The target was an IMS import disulfide relay-system CHCH-CHCH-like Cx9C domain-containing protein from Araneoidea.

Target sequence: MKSTTSLFSRPSNRDESIREGKAMKIVNSHCSSLMERYTKCVENFPNVWNTACSHQRHELARCSETHPIMMKAKIKCTSVFQKYEECHRRYPEDHSRCSIRFSDFLNCVDTVVENSS

Starting nanobody (VHH), numbered sequentially along the chain: EVQLVESGGGLVQPGGSLRLSCAASGFTFSDYAMSWVRQAPGKGLEWIGRIYTSGSTNYNPSLKSLVTISRDNSKNTLYLQMNSLRAEDTATYYCARGPWGFPGPSGNLYGYLYWGQGTTVTVSS

Predicted starting complex, target first:
């Protein structure tokens, strides 16, 4: 079975497809049992996922959002992410030109993870 | 507690326009990128677009001519303007937020962990 990304019928933004950096892997590992429970619930109730799986989603959201490394990354890497947003304004018809700015953001977040371990 | 409540859905004739609203509470709305996602009956989720904290937007290319996303930070409200609606635009429309104040992967369910209940738009003559 494909991942929970199969619930989405169309990809929404290709320049963000390389989002899986070290920080996301660490948060995924930390919250892995909650991620598995949520994924299984969505797979079991795909037509009513929003109501049927809301408890599992909220638990996962709390685990992910309160991770100290990610909270620190928000403080340290917001200015780098803003350069990615500025790139989107500059190139509204070709967002693939902004992938390096997004990679800069992911590298910033990964640096926070490495310095916090 | 994070809450997102969509409104403004209903029945609209083909060629019509509709503006959806999403009332946000329980977090500092101006600090978060926000997204609209829709689900047609019996189909998967389709990402519509995102608005960043700066107000800049990023749209699903197949929907870009149909939609405009805006936000009013003073009212903690996200908007979706839809024009020239067709029967295939019949869907439940959701607003969504990720867990960290920046967008998650667009095709990844884990990037949108806060969802409203949805508002239903039916396009029919």
């Amino acid at each position: 079975m494909k991942s929970t990304t199969s619930l989405f019928s169309r990809p929404s933004n290709r320049d963000e497809s390389i989002r899986e950096g070290k920080a996301m892997k660490i948060v995924n590992s930390h919250c892995s049992s909650l991620m598995e429970r949520y994924t299984k619930c969505v797979e079991n109730f795909p037509n009513v996922w929003n109501t049927a799986c809301s408890h599992q989603r909220h638990e996962l959201a709390r685990c992910s959002e309160t991770h100290p490394i990610m909270m620190k990354a928000k403080i340290k890497c917001t200015s780098v992410f803003q350069k990615y947003e500025e790139c989107h304004r500059r190139y509204p018809e070709d967002h693939s030109r902004c992938s390096i700015r997004f990679s800069d953001f992911l590298n910033c977040v990964d640096t926070v993870v490495e310095n916090s371990s | 507690e994070v809450q997102l409540v969509e409104s403004g859905g209903g029945l609209v004739q083909p060629g019509g326009s509709l503006r959806l609203s999403c009332a946000a509470s329980g977090f500092t709305f101006s600090d978060y990128a926000m997204s609209w996602v829709r689900q047609a009956p019996g189909k998967g989720l389709e990402w519509i677009g995102r608005i960043y904290t700066s107000g800049s937007t990023n749209y699903n290319p197949s929907l870009k001519s149909l939609v405009t996303i805006s936000r009013d930070n003073s009212k903690n409200t996200l908007y979706l303007q839809m024009n020239s609606l067709r029967a295939e635009d019949t869907a439940t429309y959701y607003c969504a937020r990720g867990p960290w104040g920046f967008p998650g992967p667009s095709g990844n369910l884990y990037g949108y962990l806060y969802w409203g209940q949805g508002t239903t738009v039916t396009v029919s003559s």

All structures and binding changes described here were predicted computationally, and none was confirmed by measurement.

## Mutant 1: position 110

My read on p.Tyr110Arg in CDR3 was a probable loss in predicted affinity relative to the starting design. The tyrosine had rested against the target's Met35 and Tyr38. Arginine kept Met35 but exchanged Tyr38 for target Phe8, while the pose shifted and binder Tyr52 lost target His88. In this setting, an aromatic ring probably suited the largely nonpolar patch better than a flexible, charged chain.

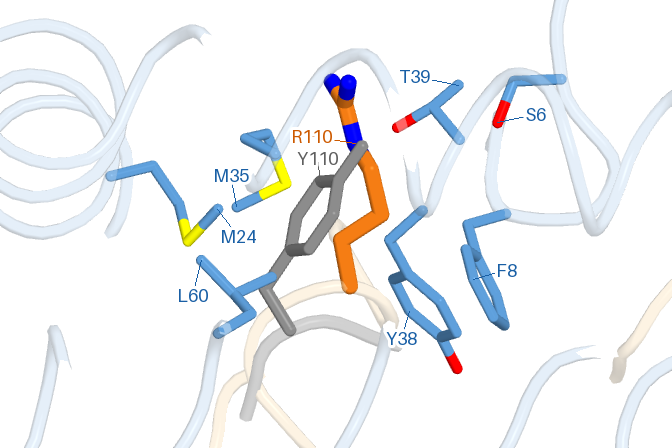
The p.Tyr110Arg site, with the old side chain in gray, the new one in orange, and target residues including Phe8, Met35 and Tyr38 in blue. Here and below, any dashes link polar atoms that lie close in one sampled model; the text goes by what most predictions agree on, which may be fewer bonds.

## Mutant 2: position 100

The entry for p.Trp100Phe in CDR3 was a predicted regression from the starting design. Tryptophan had contacted target Val27 and Met70 and hydrogen-bonded to the backbone of target Ser64. Phenylalanine settled against target Glu65, Met70 and Lys74 in an altered pose, and binder Pro103 came away from target Phe81. Both the smaller ring and the missing indole NH may have contributed.

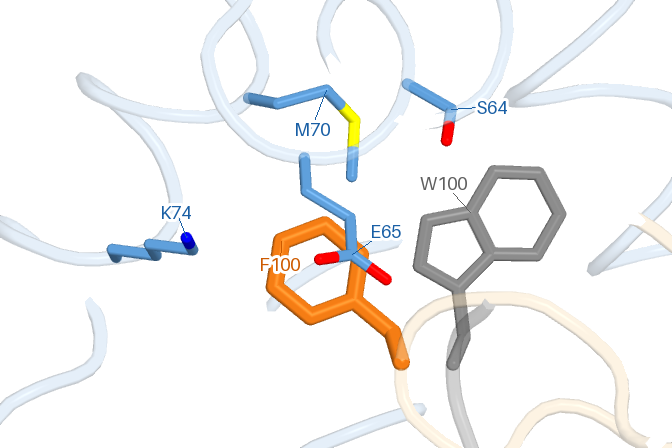
The p.Trp100Phe site with target Ser64, Glu65, Met70 and Lys74, the old binder superimposed on the new pose.

## Mutant 3: position 103

The flag on p.Pro103Leu in CDR3 was a large predicted affinity loss. Proline had lain against target Phe81, whereas the mutant could not be placed reliably on the target. Leucine is also hydrophobic, so proline's compact shape or its restraint of the loop may have been what mattered.

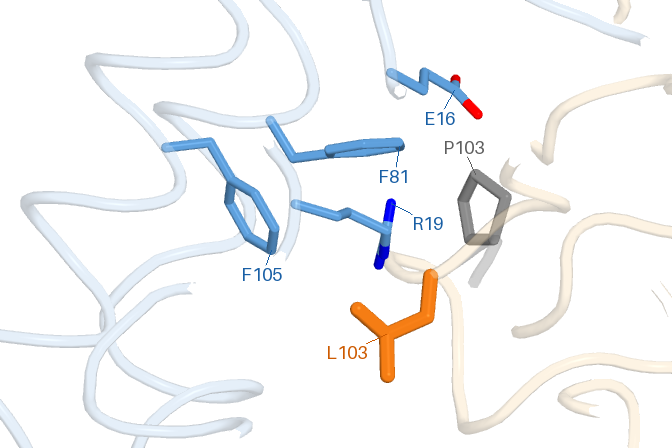
The p.Pro103Leu mutant overlaid on the earlier pose, with target Phe81 and Phe105.

## Mutant 4: position 109

I read p.Leu109Asn in CDR3 as a probable steep loss in computed affinity. Leucine had nestled against target Thr4 and Val42, and with asparagine no dependable binding arrangement emerged. A polar amide is costly to bury without hydrogen-bond partners, which offered a plausible explanation.

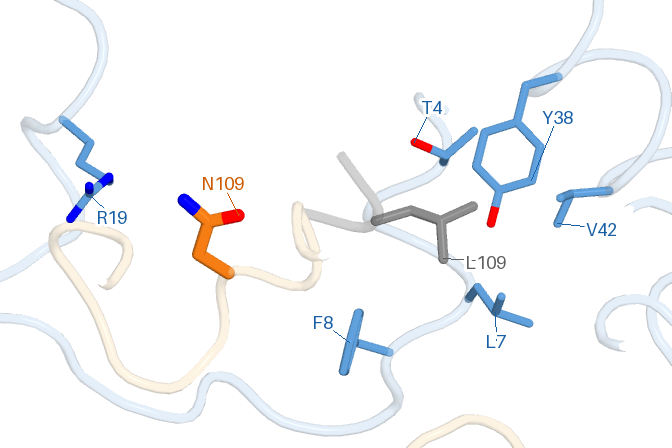
The p.Leu109Asn mutant overlaid on the earlier pose, with target Thr4, Phe8 and Val42.

## Mutant 5: position 110

Against the starting design, p.Tyr110Gly went down as a predicted regression. Removing the ring gave up the packing against target Met35 and Tyr38, and glycine only grazed target Phe8. A new contact between binder Tyr94 and target Asn50 apparently did not compensate. Glycine may also have loosened the loop.

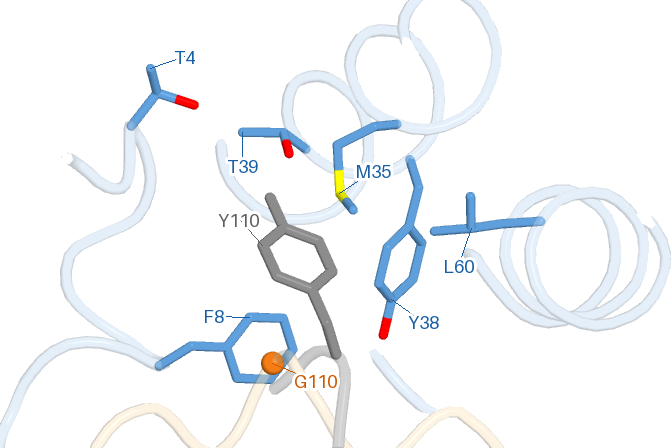
The p.Tyr110Gly site with target Phe8, Met35 and Tyr38.

## Mutant 6: position 102

The CDR3 substitution p.Phe102Ile was flagged for a large loss in modelled affinity. The binder's phenylalanine had met the ring of target Phe105, but the isoleucine mutant yielded no trustworthy complex. Hydrophobicity alone seemed insufficient here, perhaps because a beta-branched chain lacks the reach and flat face of a ring.

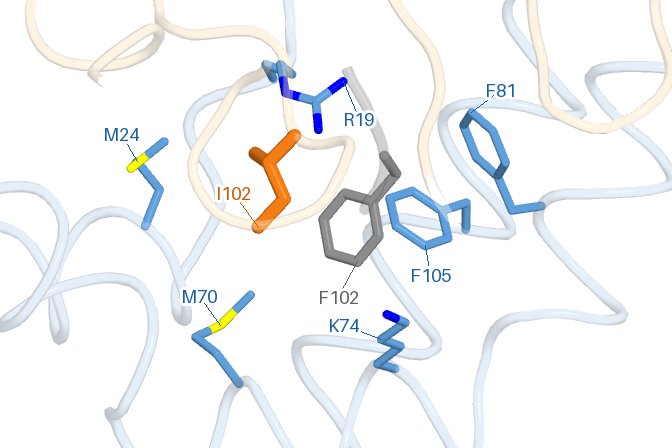
The binder's p.Phe102Ile site with target Met70, Phe81 and Phe105.

## Mutant 7: position 107

My read on p.Gly107Val in CDR3 was a probable drop in predicted affinity. Glycine had only brushed target Thr5 and Phe8, while valine packed against Phe8. The pose moved, and binder Tyr94, Pro105 and Leu109 gained contacts with target Asn50, Glu16 and Phe8, respectively. These added contacts did not explain the loss, although the branched side chain might have strained the loop.

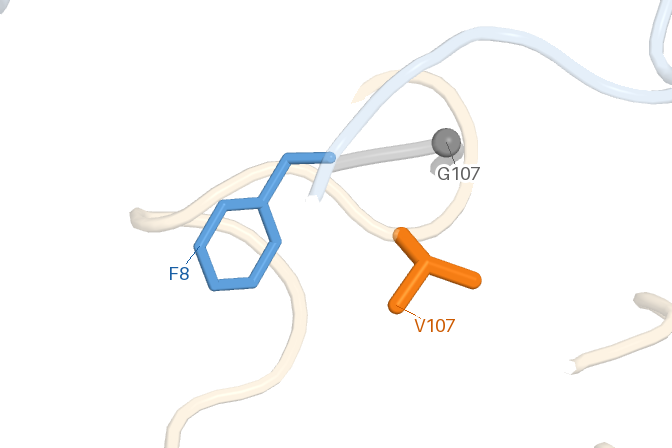
The p.Gly107Val site with target Phe8.

## Mutant 8: position 97

The entry for p.Arg97His in CDR3 was a severe predicted regression from the starting design. Arginine had formed a salt bridge with target Glu65, and the mutant's position on the target was left uncertain. Histidine is shorter and mostly uncharged at neutral pH, so it probably could not sustain that pairing.

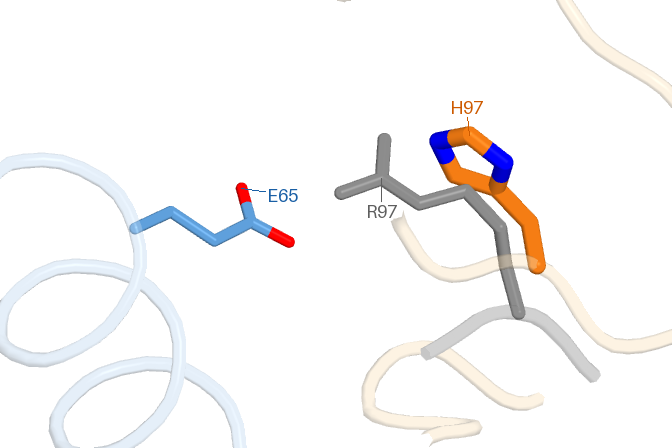
The p.Arg97His site with target Glu65.

## Mutant 9: positions 50 and 102

Together, p.Arg50Ser in CDR2 and p.Phe102Gly in CDR3 drew a flag for a large predicted affinity loss. They removed the side chains that had formed a salt bridge with target Glu16 and an aromatic contact with target Phe105, and no credible pose remained. Mutant 6 suggested that losing the ring might have been enough, but the two effects could not be separated.

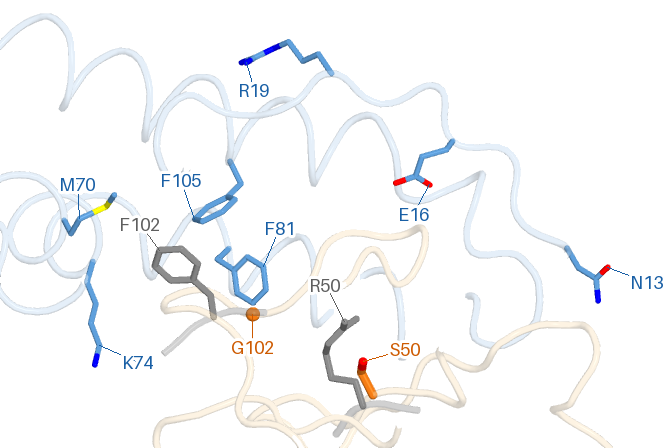
The p.Arg50Ser and p.Phe102Gly sites with target Glu16, Met70, Phe81 and Phe105.

## Mutant 10: position 106

I read p.Ser106Arg in CDR3 as a probable gain in predicted affinity, and it replaced the starting design as the best design so far. Serine had made only glancing contact with target Phe8 and Glu16. Arginine lay along target Asn13, Glu16 and Ser17, formed salt bridges with Glu16 and Glu20, and hydrogen-bonded to Glu20 through its backbone. A longer polar side chain seemed better able to reach this acidic stretch.

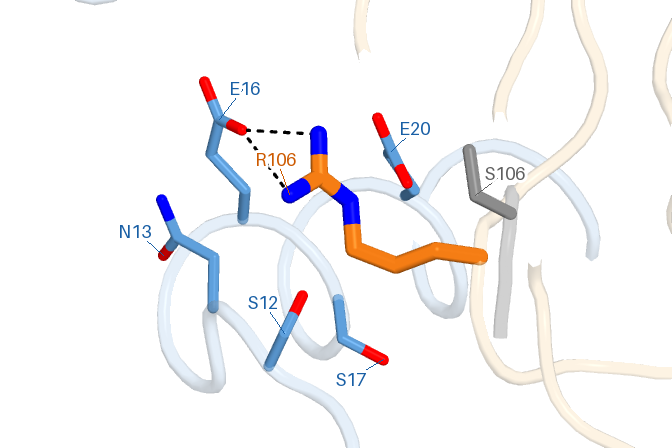
The p.Ser106Arg site with target Asn13, Glu16, Ser17 and Glu20.

## Mutant 11: position 110

Made this time alongside binder Arg106, p.Tyr110Arg went down as a large predicted regression from the best design so far. Here tyrosine had contacted target Met35 and Thr39, with a hydrogen bond to the latter. Arginine instead met target Val42 in a displaced pose.

Binder Trp100 gained target Glu65, but framework Leu45 lost its packing against target Phe8 and its backbone hydrogen bonds with target Leu7 and Ser9. The cost therefore probably extended beyond the substituted site.

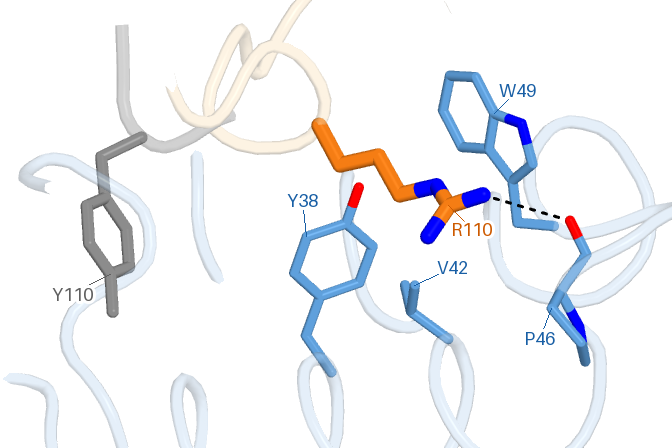
The p.Tyr110Arg site with target Tyr38, Val42, Pro46 and Trp49, the old binder superimposed on the new pose.

## Mutant 12: position 106

The flag on p.Arg106Gln was a possible no-op for predicted affinity, and Arg106 stayed. Glutamine gave up the salt bridges but hydrogen-bonded to target Glu16 and kept the backbone bond to target Glu20. This suggested that the advantage over serine owed more to reach and hydrogen bonding than to positive charge.

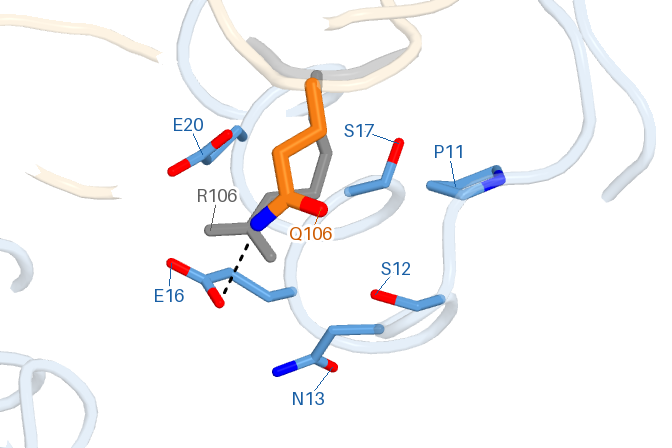
The p.Arg106Gln site with target Asn13, Glu16 and Glu20.

## Mutant 13: positions 99 and 110

My read on p.Pro99Leu with p.Tyr110Arg, both in CDR3, was a probable gain in computed affinity over the best design so far, and both were carried forward. Proline had contacted target Met24, whereas leucine reached target Phe8, Ser64 and Glu65. Arginine lay against target Thr5 and Thr39, without tyrosine's Met35 contact or hydrogen bond.

As the pose shifted, binder Trp100 gained target Thr78 and Phe81, and binder Phe102 gained target Met70. Framework Leu45 lost its packing against target Leu7 and Phe8 and its backbone bond to Leu7.

Since p.Tyr110Arg alone had fared much worse on the same parent, p.Pro99Leu accounted for the rescue, perhaps by freeing the loop to reseat its aromatic residues. Leucine was never tried with Tyr110, so whether the arginine helped remained unknown.

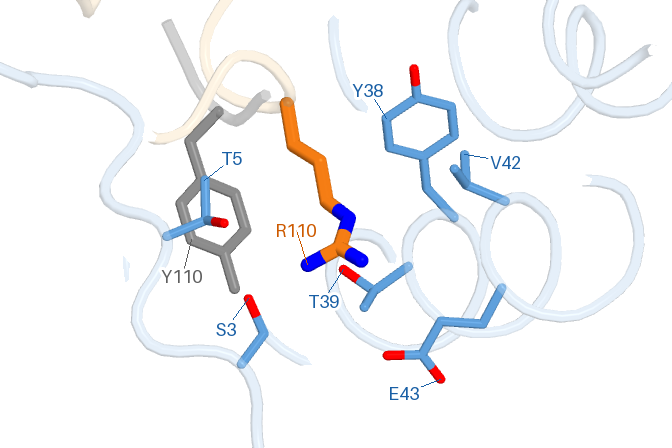
The p.Tyr110Arg site in the double mutant with target Thr5, Tyr38 and Thr39, the old binder superimposed on the new pose.

## Mutant 14: position 105

The entry for p.Pro105Ser in CDR3 was a predicted improvement on the best design so far, and it was kept. Proline had only skimmed target Ser9 and Arg10, and serine made no persistent contact. In the adjusted pose, however, binder Leu45 regained its packing against target Leu7 and Phe8, and binder Leu109 also met Phe8. The benefit was probably indirect, arising from a less constrained backbone.

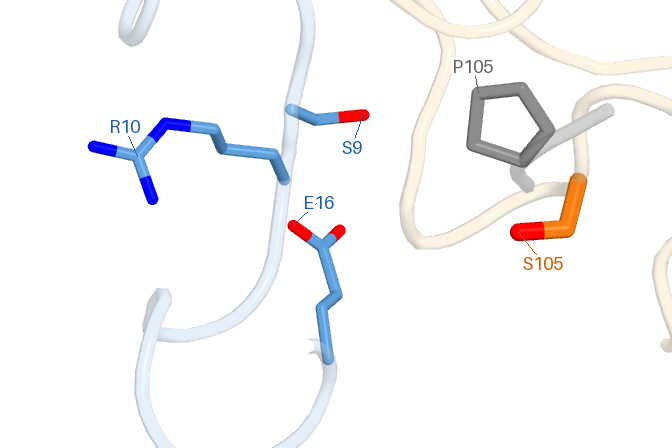
The p.Pro105Ser site with target Ser9, Arg10 and Glu16.

## Mutant 15: position 107

The substitution p.Gly107Ala was flagged as possibly neutral for predicted affinity, so the best design so far kept its glycine. That residue had lightly touched target Pro11, while alanine rested against target Glu16 without evident benefit. A methyl group seemed tolerable where valine had not been, although the two were tried on different parents.

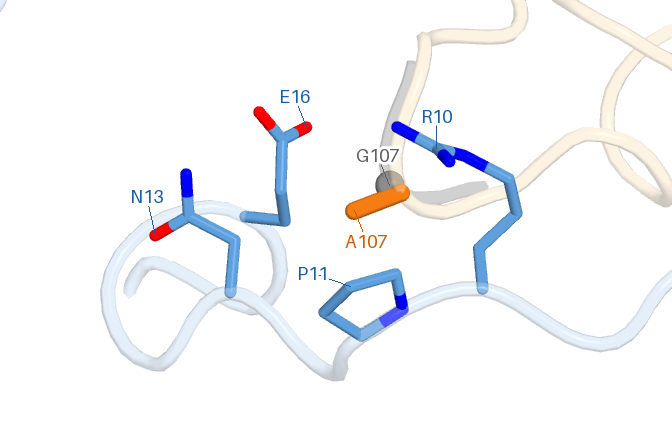
The p.Gly107Ala site with target Pro11 and Glu16.

## The resulting design

The best design overall was mutant 14, carrying p.Pro99Leu, p.Pro105Ser, p.Ser106Arg and p.Tyr110Arg. It was predicted to be far better than the starting nanobody, and its interface was modelled with confidence.

Final sequence: EVQLVESGGGLVQPGGSLRLSCAASGFTFSDYAMSWVRQAPGKGLEWIGRIYTSGSTNYNPSLKSLVTISRDNSKNTLYLQMNSLRAEDTATYYCARGLWGFPGSRGNLRGYLYWGQGTTVTVSS

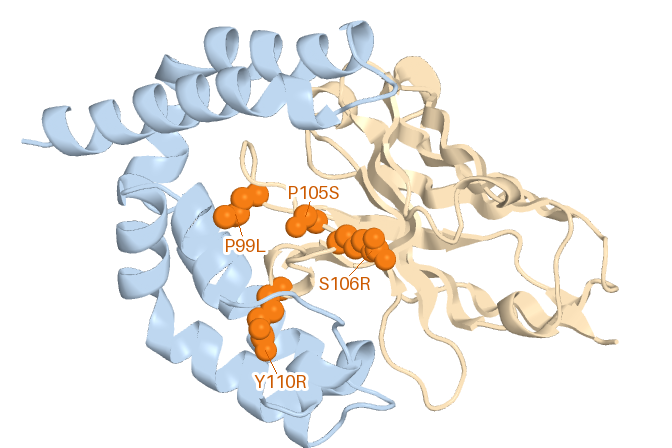
The whole final complex, with the target in pale blue, the binder in pale orange, and the side chains that differ from the start as orange spheres.

## What the predictions favored

The predictions favored large aromatic residues in CDR3 against the target's helices. In the final model, binder Trp100 lay against target Ala73, Lys74, Cys77, Thr78, Phe81 and Phe105, while binder Phe102 met the target's Met24, Met70, Phe102, Phe105 and Leu106. They also favored arginine at binder position 97, paired with target Glu65, and leucine at 109, which ended against target Phe8.

The rest of the loop appeared to tune that fit. Leucine at 99 and serine at 105 were preferred to proline in the backgrounds tried, and position 107 suited a small residue. Position 106 accepted arginine or glutamine, although its early salt bridges were not among the final contacts.

Several supporting contacts were never varied. Binder Tyr52 and its CDR2 neighbors engaged target Glu85, His88 and His95, and binder Leu113 and Tyr114 met target Ala61. Framework Gln39, Leu45, Tyr94 and Trp115 gathered around target Trp49.

The predictions argued against shrinking the ring at binder position 100, removing it at 102, or placing histidine at 97, valine at 107 or asparagine at 109. Replacing proline was no general remedy, since leucine at 103 fared far worse. At 110, tyrosine was preferred to each lone replacement tried, and arginine advanced only in the company of Leu99.